# Tuning a nanobody against a (2Fe-2S)-binding protein

The surface covered by this nanobody was an exposed stretch of β-strand and the neighbouring loop that leaves a helix, on a (2Fe-2S)-binding protein from Spirochaetota. All structures and binding effects described here were predicted by computation, and none was measured.

Target sequence, possibly one domain of the protein: MPGITLTYVDGRRVEFEASPVVSVLVAAQRAGVALRHDCGGKAACGTCRVRVESGVTSPKTDRERHRLEAVGAGADERLACQARAGSDLRLAASLALGGPAVPGEPEGGRA

Starting nanobody: EVQLVESGGGLVQTGDSLRLSCAASGSDYIPLSMAWFRQAPGKQRELVARVKFNGNTEYADFAKVRFTISRDTAKQTVYLQMSSLRPEDTAVYYCAVKMGLRTYWGQGTQVTVSS

Predicted structure:
């Protein structure tokens, strides 16, 4: 049963159970973990970006890759709404939970 | 080492309000959930309310109308606002905090509601 350790930009962490059949975002939601996802998990905003520090994740789709490129993501970053755990994961959130809205996006983002 | 500091209990009269607080310290983990349980003499410990890191809440049926749980994640603190207190609410109230995969319990604070 894989586990996720997620470190936020302020250095604080959560630990919760992963599931190989749902995304990291859905697993976080099931565990009551706050993770930013302004577009609602649709791979449209990039606010759910995490950096994979260790572990195995599902392959990227073309749609995810395109969104990651559009937001200037690093090579080790994934969209939590698209990635699934293949092993225990250590992840770092790329954006703060309470940060301002991304320029050019509608207000009403969620964490 | 995780420490829980509970406060806010006491003796009050029927109809009064009371706010319980529980502050967690000693860990760089954010609690997945923070909850209040209560135990009256001769009864089993029962959930009063729970709040998760993402804001989701759960209330026991008896608490849904009269009690409100909230948390301040920056202070690692959970609150229970109790209104319209009744003698039946007399119990020891316990803070429960899930930190990582472990649950920690406070030592309890007595709430006594006189008629």
């Amino acid at each position: 049963m894989p586990g996720i350790t997620l470190t936020y930009v302020d250095g604080r962490r959560v630990e919760f159970e992963a599931s190989p059949v749902v995304s990291v975002l859905v697993a976080a939601q099931r565990a009551g973990v706050a993770l930013r996802h302004d577009c609602g998990g649709k791979a449209a905003c990039g606010t759910c970006r995490v950096r994979v520090e260790s572990g195995v994740t599902s392959p990227k789709t073309d749609r995810e890759r395109h969104r990651l490129e559009a937001v200037g993501a690093g090579a080790d970053e994934r969209l939590a709404c698209q990635a699934r755990a293949g092993s225990d994961l250590r992840l770092a959130a790329s954006l703060a939970l309470g940060g301002p809205a991304v320029p050019g996006e509608p207000e009403g983002g969620r964490a | 080492e995780v420490q829980l500091v509970e406060s806010g209990g006491g003796l009050v009269q029927t109809g009064d309000s009371l706010r319980l607080s529980c502050a967690a310290s000693g860990s760089d983990y954010i609690p997945l959930s923070m909850a209040w349980f209560r135990q009256a003499p001769g009864k089993q410990r029962e959930l009063v309310a729970r709040v998760k890191f993402n804001g989701n809440t759960e209330y026991a049926d008896f608490a849904k109308v009269r009690f409100t749980i909230s948390r301040d994640t920056a202070k690692q603190t959970v609150y229970l606002q109790m209104s319209s207190l009744r003698p039946e609410d007399t119990a020891v109230y316990y803070c429960a905090v899930k930190m990582g995969l472990r649950t920690y319990w406070g030592q309890g604070t007595q709430v006594t509601v006189s008629s």

Numbering is sequential along each chain rather than by an antibody scheme. At the start, the binder's CDR1 (Asp28, Tyr29, Ile30, Leu32) lay along target strand residues Arg12 to Glu15. Its CDR2 (Lys52, Phe53, Asn54) covered the target's Gly32–Ala34 loop, with Phe53 also reaching target Tyr8, Val14 and Leu97. CDR3 met target Glu15 through Leu101, and framework Thr73 hydrogen-bonded to target Arg12.

Each trial made substitutions in the running best, initially this design, and was compared with it.

## Trial 1: Lys52Trp/Asn54Ser/Arg102Lys

Lys52Trp/Asn54Ser/Arg102Lys made the nanobody far less likely to bind, by the model. Binder Lys52 and Asn54 had both rested on target Gly32, with Asn54 also hydrogen-bonding to it backbone to backbone, while CDR3's Arg102 had no persistent contact. The variant could not be placed reliably, so the cause stayed open.

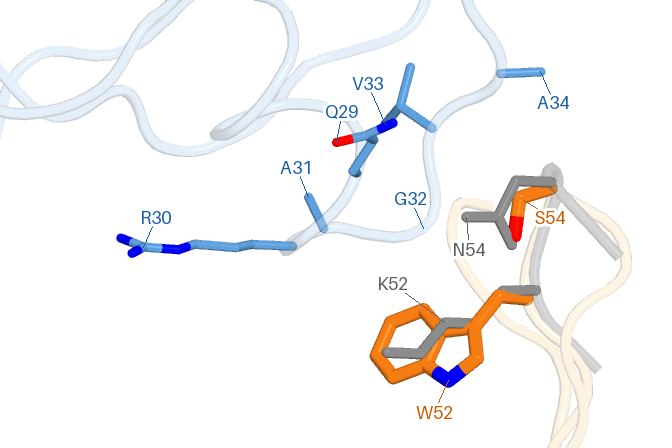
Asn54Ser and Lys52Trp beside target Ala31 to Ala34, with old side chains gray, new ones orange and target residues blue. Throughout, dashed lines are the polar contacts of just the one model drawn; the text goes by what most predictions agree on, which may be fewer bonds.

## Trial 2: Asp28Gln/Ile30Val/Lys52Gln

With Asp28Gln/Ile30Val/Lys52Gln, the model judged binding less likely. Binder Asp28 had formed a salt bridge with target Arg13, Ile30 had packed against target Tyr8, Arg12 and Val14, and Lys52 against target Gly32. Two charges and a methyl group went at once, and no dependable pose emerged to show which mattered.

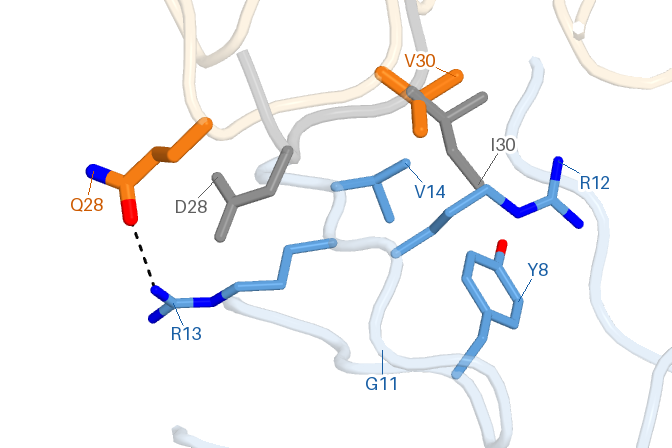
Ile30Val and Asp28Gln near target Tyr8, Arg12, Arg13 and Val14.

## Trial 3: Pro31Ile/Ser33Leu/Lys52Trp

Pro31Ile/Ser33Leu/Lys52Trp lowered the modelled likelihood of binding. Neither Pro31 nor Ser33 in CDR1 had held a lasting contact, though such residues can shape a loop, and tryptophan added bulk beside target Gly32. The variant's position was too uncertain to separate these effects.

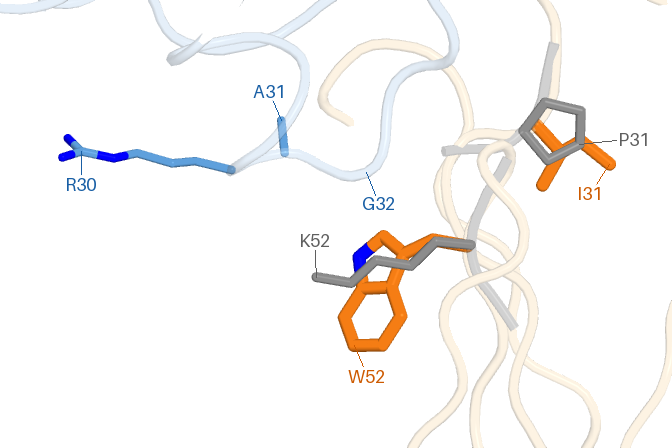
Lys52Trp and Pro31Ile with target Arg30, Ala31 and Gly32.

## Trial 4: Leu32Ile/Lys52Phe

Leu32Ile/Lys52Phe was more likely to bind, by the model, and became the running best. Binder residue 32 shifted from target Val14 to Phe16 and Val33, and binder Leu101 also gained target Phe16. The new Phe52 lay on target Gly32, as lysine had. Glycine leaves backbone exposed for a flat ring to cover, so better nonpolar packing was a plausible reason, though neither substitution was tested alone.

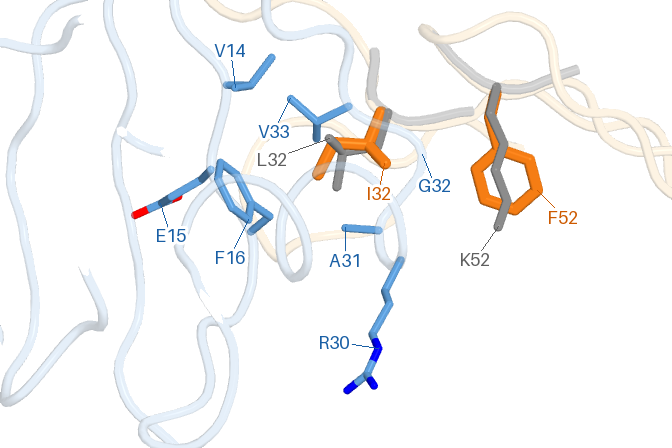
Leu32Ile and Lys52Phe among target Val14, Phe16, Gly32 and Val33.

## Trial 5: Ile32Leu/Phe53Leu/Thr103Asp

The model found Ile32Leu/Phe53Leu/Thr103Asp less likely to bind. Binder Leu32 gave up target Phe16 while picking up Val14, Ala31 and Gly32. Leu53 kept target Tyr8, Val14 and the backbone bond to Gly32, but lost Val33, Ala34 and Leu97, perhaps leaving that site underfilled with nothing in return. CDR3 residue 103 made no steady contact in either form.

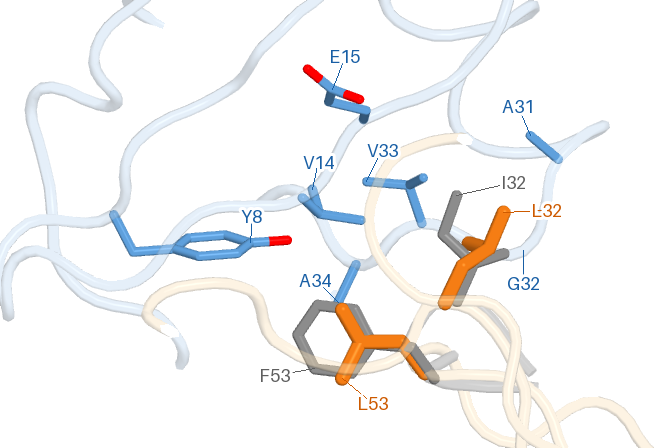
Phe53Leu and Ile32Leu near target Tyr8, Val14 and Ala31 to Ala34.

## Trial 6: Tyr29Pro/Asn54Pro

After Tyr29Pro/Asn54Pro, predicted binding was far less likely. Binder Tyr29 had lain across target Arg13, Val14 and Glu15, and Asn54 had hydrogen-bonded to the backbone of target Gly32. Proline restricts the main chain and lacks an amide hydrogen, so either loop may have been distorted, but the model offered no trustworthy pose.

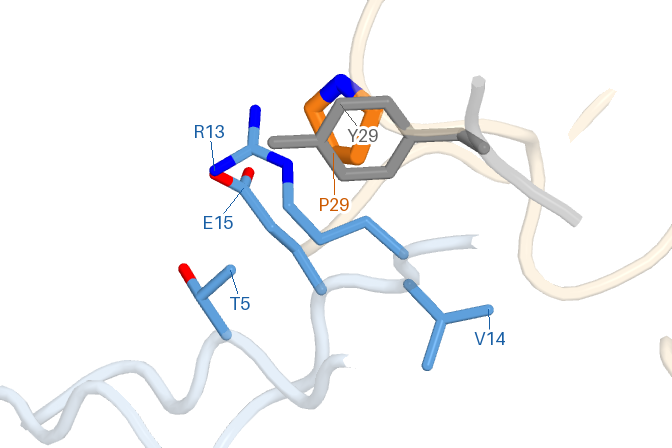
Tyr29Pro beside target Arg13, Val14 and Glu15.

## Trial 7: Ile32Ala/Phe52Trp/Leu101Phe

Ile32Ala/Phe52Trp/Leu101Phe left the design about as likely to bind, by the model, and was not kept. Binder Ala32 lost target Phe16 and Val33 and only grazed Ala31 and Gly32, while Trp52 and Phe101 kept their predecessors' partners. Binder Tyr29 gained a hydrogen bond to target Glu15, and Phe53 lost target Val14. Gains and losses may have cancelled; tryptophan at 52 could evidently be accommodated here.

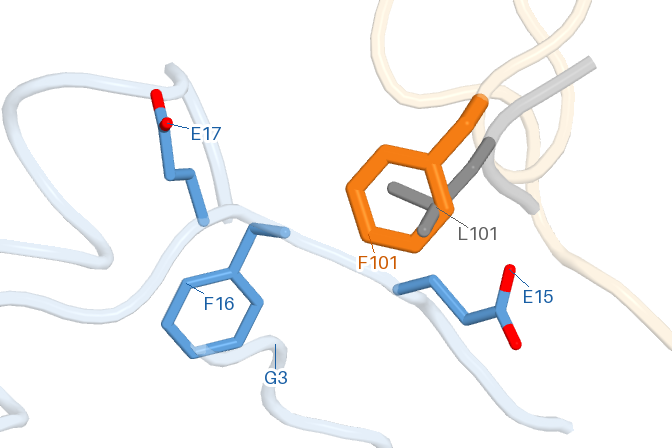
Leu101Phe against target Glu15, Phe16 and Glu17.

## Trial 8: Tyr29Phe/Asn54Gly

Binding became less likely in the model with Tyr29Phe/Asn54Gly. Binder Phe29 covered the same residues as tyrosine. Gly54 retained the backbone bond to target Gly32 but no longer packed against Gly32 or Ala34, which may have loosened CDR2. Binder Phe53 also lost target Val14 and Leu97, and Asp28 lost its backbone bond to target Arg13, although Ile30 gained packing there.

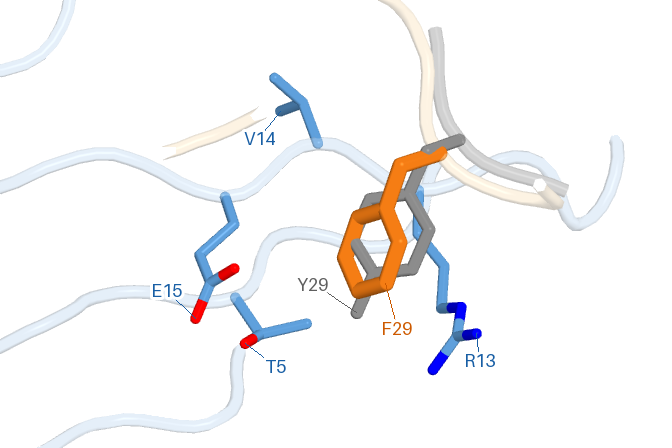
Tyr29Phe over target Arg13, Val14 and Glu15.

## Trial 9: Phe53Arg

Phe53Arg alone made the design far less likely to bind, by the model. The binder's ring had sat among target Tyr8, Val14, Val33, Ala34 and Leu97. A long, charged side chain probably suited this largely nonpolar site poorly, although no reliable complex was obtained to show how.

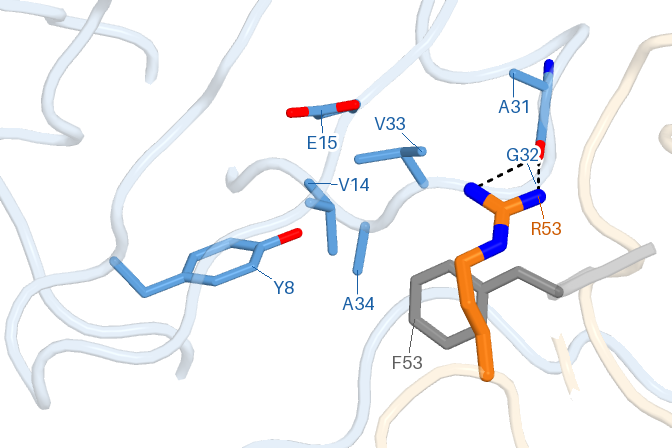
Phe53Arg among target Tyr8, Val14, Val33 and Ala34.

## Trial 10: Asp28Arg

Asp28Arg left the predicted likelihood of binding essentially unchanged and was not adopted. The binder's backbone bond to target Arg13 survived, while the salt bridge gave way to two positive charges close together. That a charge reversal mattered so little suggested the salt bridge had contributed little, as is common for solvent-exposed pairs.

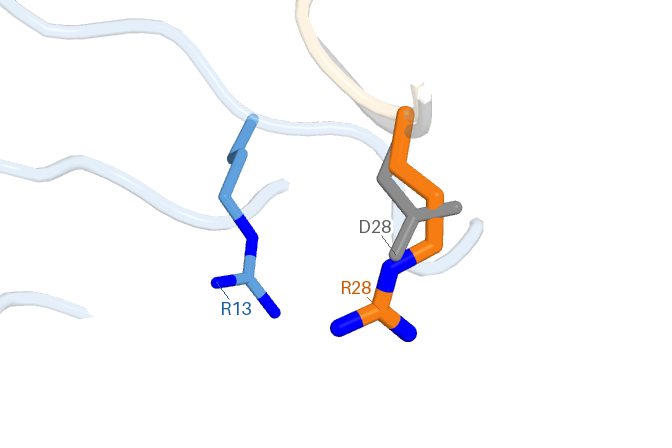
Asp28Arg next to target Arg13.

## Trial 11: Tyr29Gln/Ile32Tyr

The model rated Tyr29Gln/Ile32Tyr far less likely to bind. Binder Tyr29 had covered target Arg13 to Glu15, and Ile32 had fitted against target Phe16 and Val33. Glutamine offered less nonpolar surface and tyrosine may have crowded its site, but without a credible pose both explanations remained conjecture.

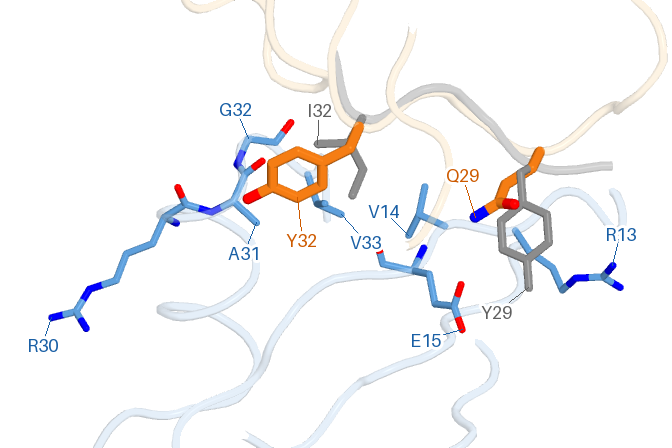
Ile32Tyr and Tyr29Gln, laid onto the earlier design's pose, near target Arg13 to Glu15 and Ala31 to Val33.

## Trial 12: Asp28Trp/Phe53His/Gly100His

With Asp28Trp/Phe53His/Gly100His, modelled binding was about as likely as before, and the running best stood. Binder Trp28 lost the bonds to target Arg13 and merely brushed it and Arg12. His53 packed less widely, keeping target Tyr8, Ala34 and the Gly32 backbone bond, but added a hydrogen bond to the Ala34 backbone. His100 turned a glancing contact with target Glu15 into a hydrogen bond. The new polar contacts may have offset the losses.

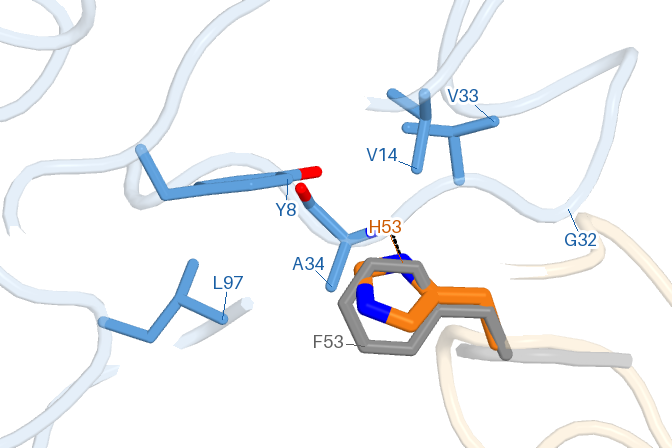
Phe53His among target Tyr8, Val14 and Gly32 to Ala34.

## Trial 13: Tyr29Leu

Tyr29Leu raised the likelihood of binding, by the model, and was carried forward. Binder Leu29 covered target Arg13, Val14 and Glu15 just as tyrosine had, and Ile30 gained target Arg13. Meanwhile binder Asp28 lost its backbone bond to target Arg13, Phe53 lost target Val14, and Leu101 lost target Glu15. The contacts did not explain the gain, though leucine may simply have fitted the strand better.

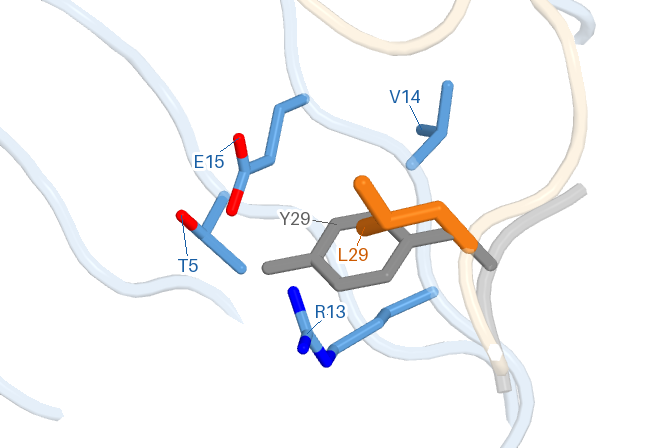
Tyr29Leu across target Arg13, Val14 and Glu15.

## Trial 14: Leu29Ile/Gly100Pro

Leu29Ile/Gly100Pro came out far less likely to bind in the model. Binder Ile29 held only target Arg13, losing Val14 and Glu15, whereas Pro100 now packed against that Glu15. Binder Asp28 regained its backbone bond to target Arg13, and Asn54 reached target Val33. The β-branched isoleucine may have spanned the strand poorly, or proline may have strained CDR3.

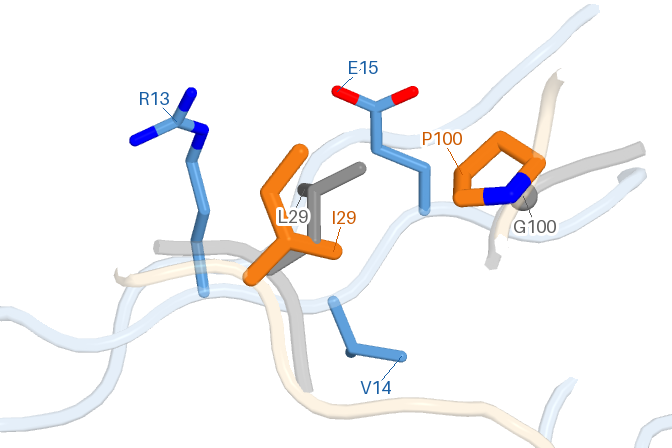
Leu29Ile and Gly100Pro flanking target Arg13, Val14 and Glu15.

## Trial 15: Ile30Val/Phe53Gln/Thr103Asp

By the model, Ile30Val/Phe53Gln/Thr103Asp was more likely to bind, and it became the running best. Binder Gln53 traded the ring's packing for hydrogen bonds to target Tyr8 and the Ala34 backbone, kept the Gly32 backbone bond and touched Val14. Val30 preserved its backbone bond to target Arg13 and its contact with Arg12, exchanging packing on Tyr8 and Arg13 for Val14. Asp103 made no lasting contact.

Binder Ile32, Asn54 and Leu101 also gained target Val14, Val33 and Glu15, respectively. A neutral amide satisfying the site's polar groups was an attractive explanation, but no substitution was isolated, and the other two had each appeared in a poorer variant.

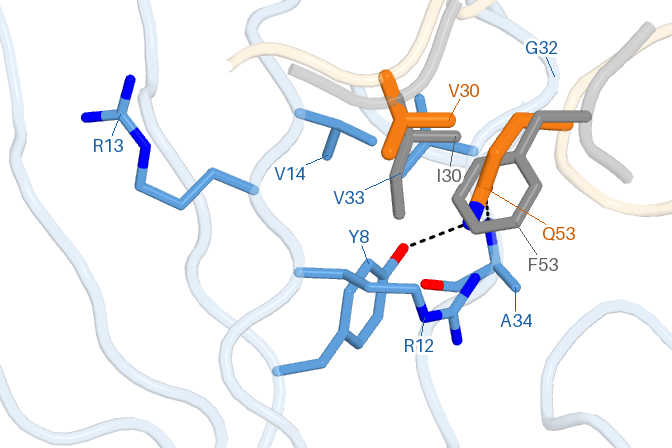
Phe53Gln and Ile30Val near target Tyr8, Arg12 to Val14 and Gly32 to Ala34.

## Trial 16: Leu29Phe/Phe52Tyr/Asn54Gly

Leu29Phe/Phe52Tyr/Asn54Gly reduced the predicted likelihood of binding. Binder Phe29 added target Thr5 to leucine's contacts, and Tyr52 still rested on target Gly32. Gly54 kept its backbone bond but shed all packing against target Gly32, Val33 and Ala34. That loss echoed trial 8, although both variants also carried Phe29, so glycine could not be singled out.

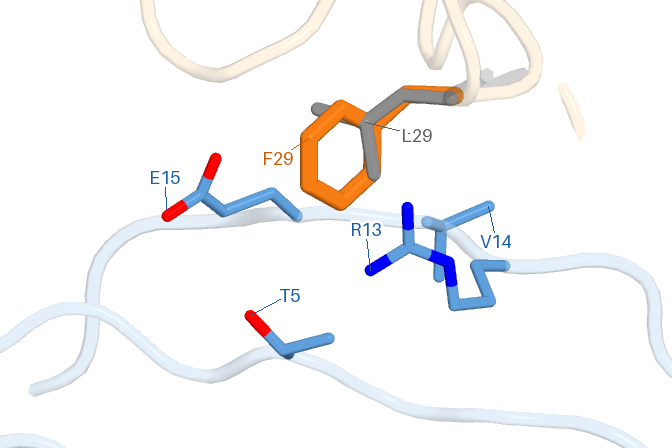
Leu29Phe beside target Thr5, Arg13, Val14 and Glu15.

## The resulting design

The overall best came from trial 15 and carried Tyr29Leu/Ile30Val/Leu32Ile/Lys52Phe/Phe53Gln/Thr103Asp. By the model it was far more likely to bind than the start, with moderate confidence in its interface.

Final sequence: EVQLVESGGGLVQTGDSLRLSCAASGSDLVPISMAWFRQAPGKQRELVARVFQNGNTEYADFAKVRFTISRDTAKQTVYLQMSSLRPEDTAVYYCAVKMGLRDYWGQGTQVTVSS

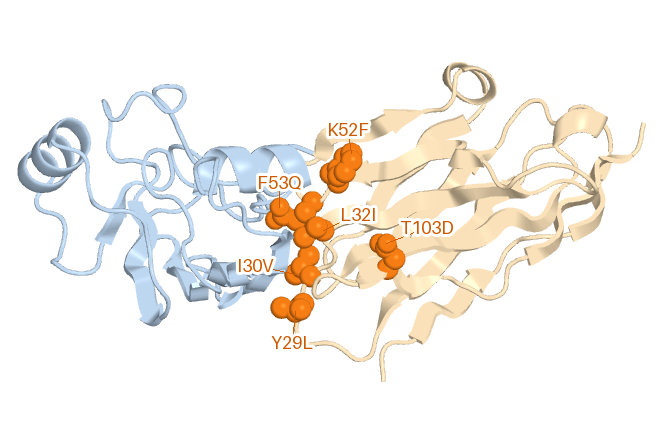
The whole final complex, target pale blue and binder pale orange, with side chains that differ from the start as orange spheres.

## What this target wants from a binder

Along the target strand, the predictions favored aliphatic side chains: binder Leu29 across Arg13 to Glu15, Val30 with its backbone bonded to Arg13, Ile32 between Val14 and Val33, and Leu101 over Glu15 to Glu17. Only Leu29 was shown to help on its own, and the charge at binder position 28 seemed to matter little.

At the target loop, they favored binder Phe52 over Gly32, with the backbones of binder residues 53 and 54 hydrogen-bonded to that glycine. Position 53 accepted an aromatic ring, but the best design used glutamine, bonded to target Tyr8 and Ala34. Binder Asn54 supplied packing along the loop, and every variant that replaced it fared worse.

The clearest thing to avoid was arginine at binder position 53. The predictions also disfavored variants with proline at 29, 54 or 100, glycine at 54, or tyrosine at 32, although each of those came with other substitutions.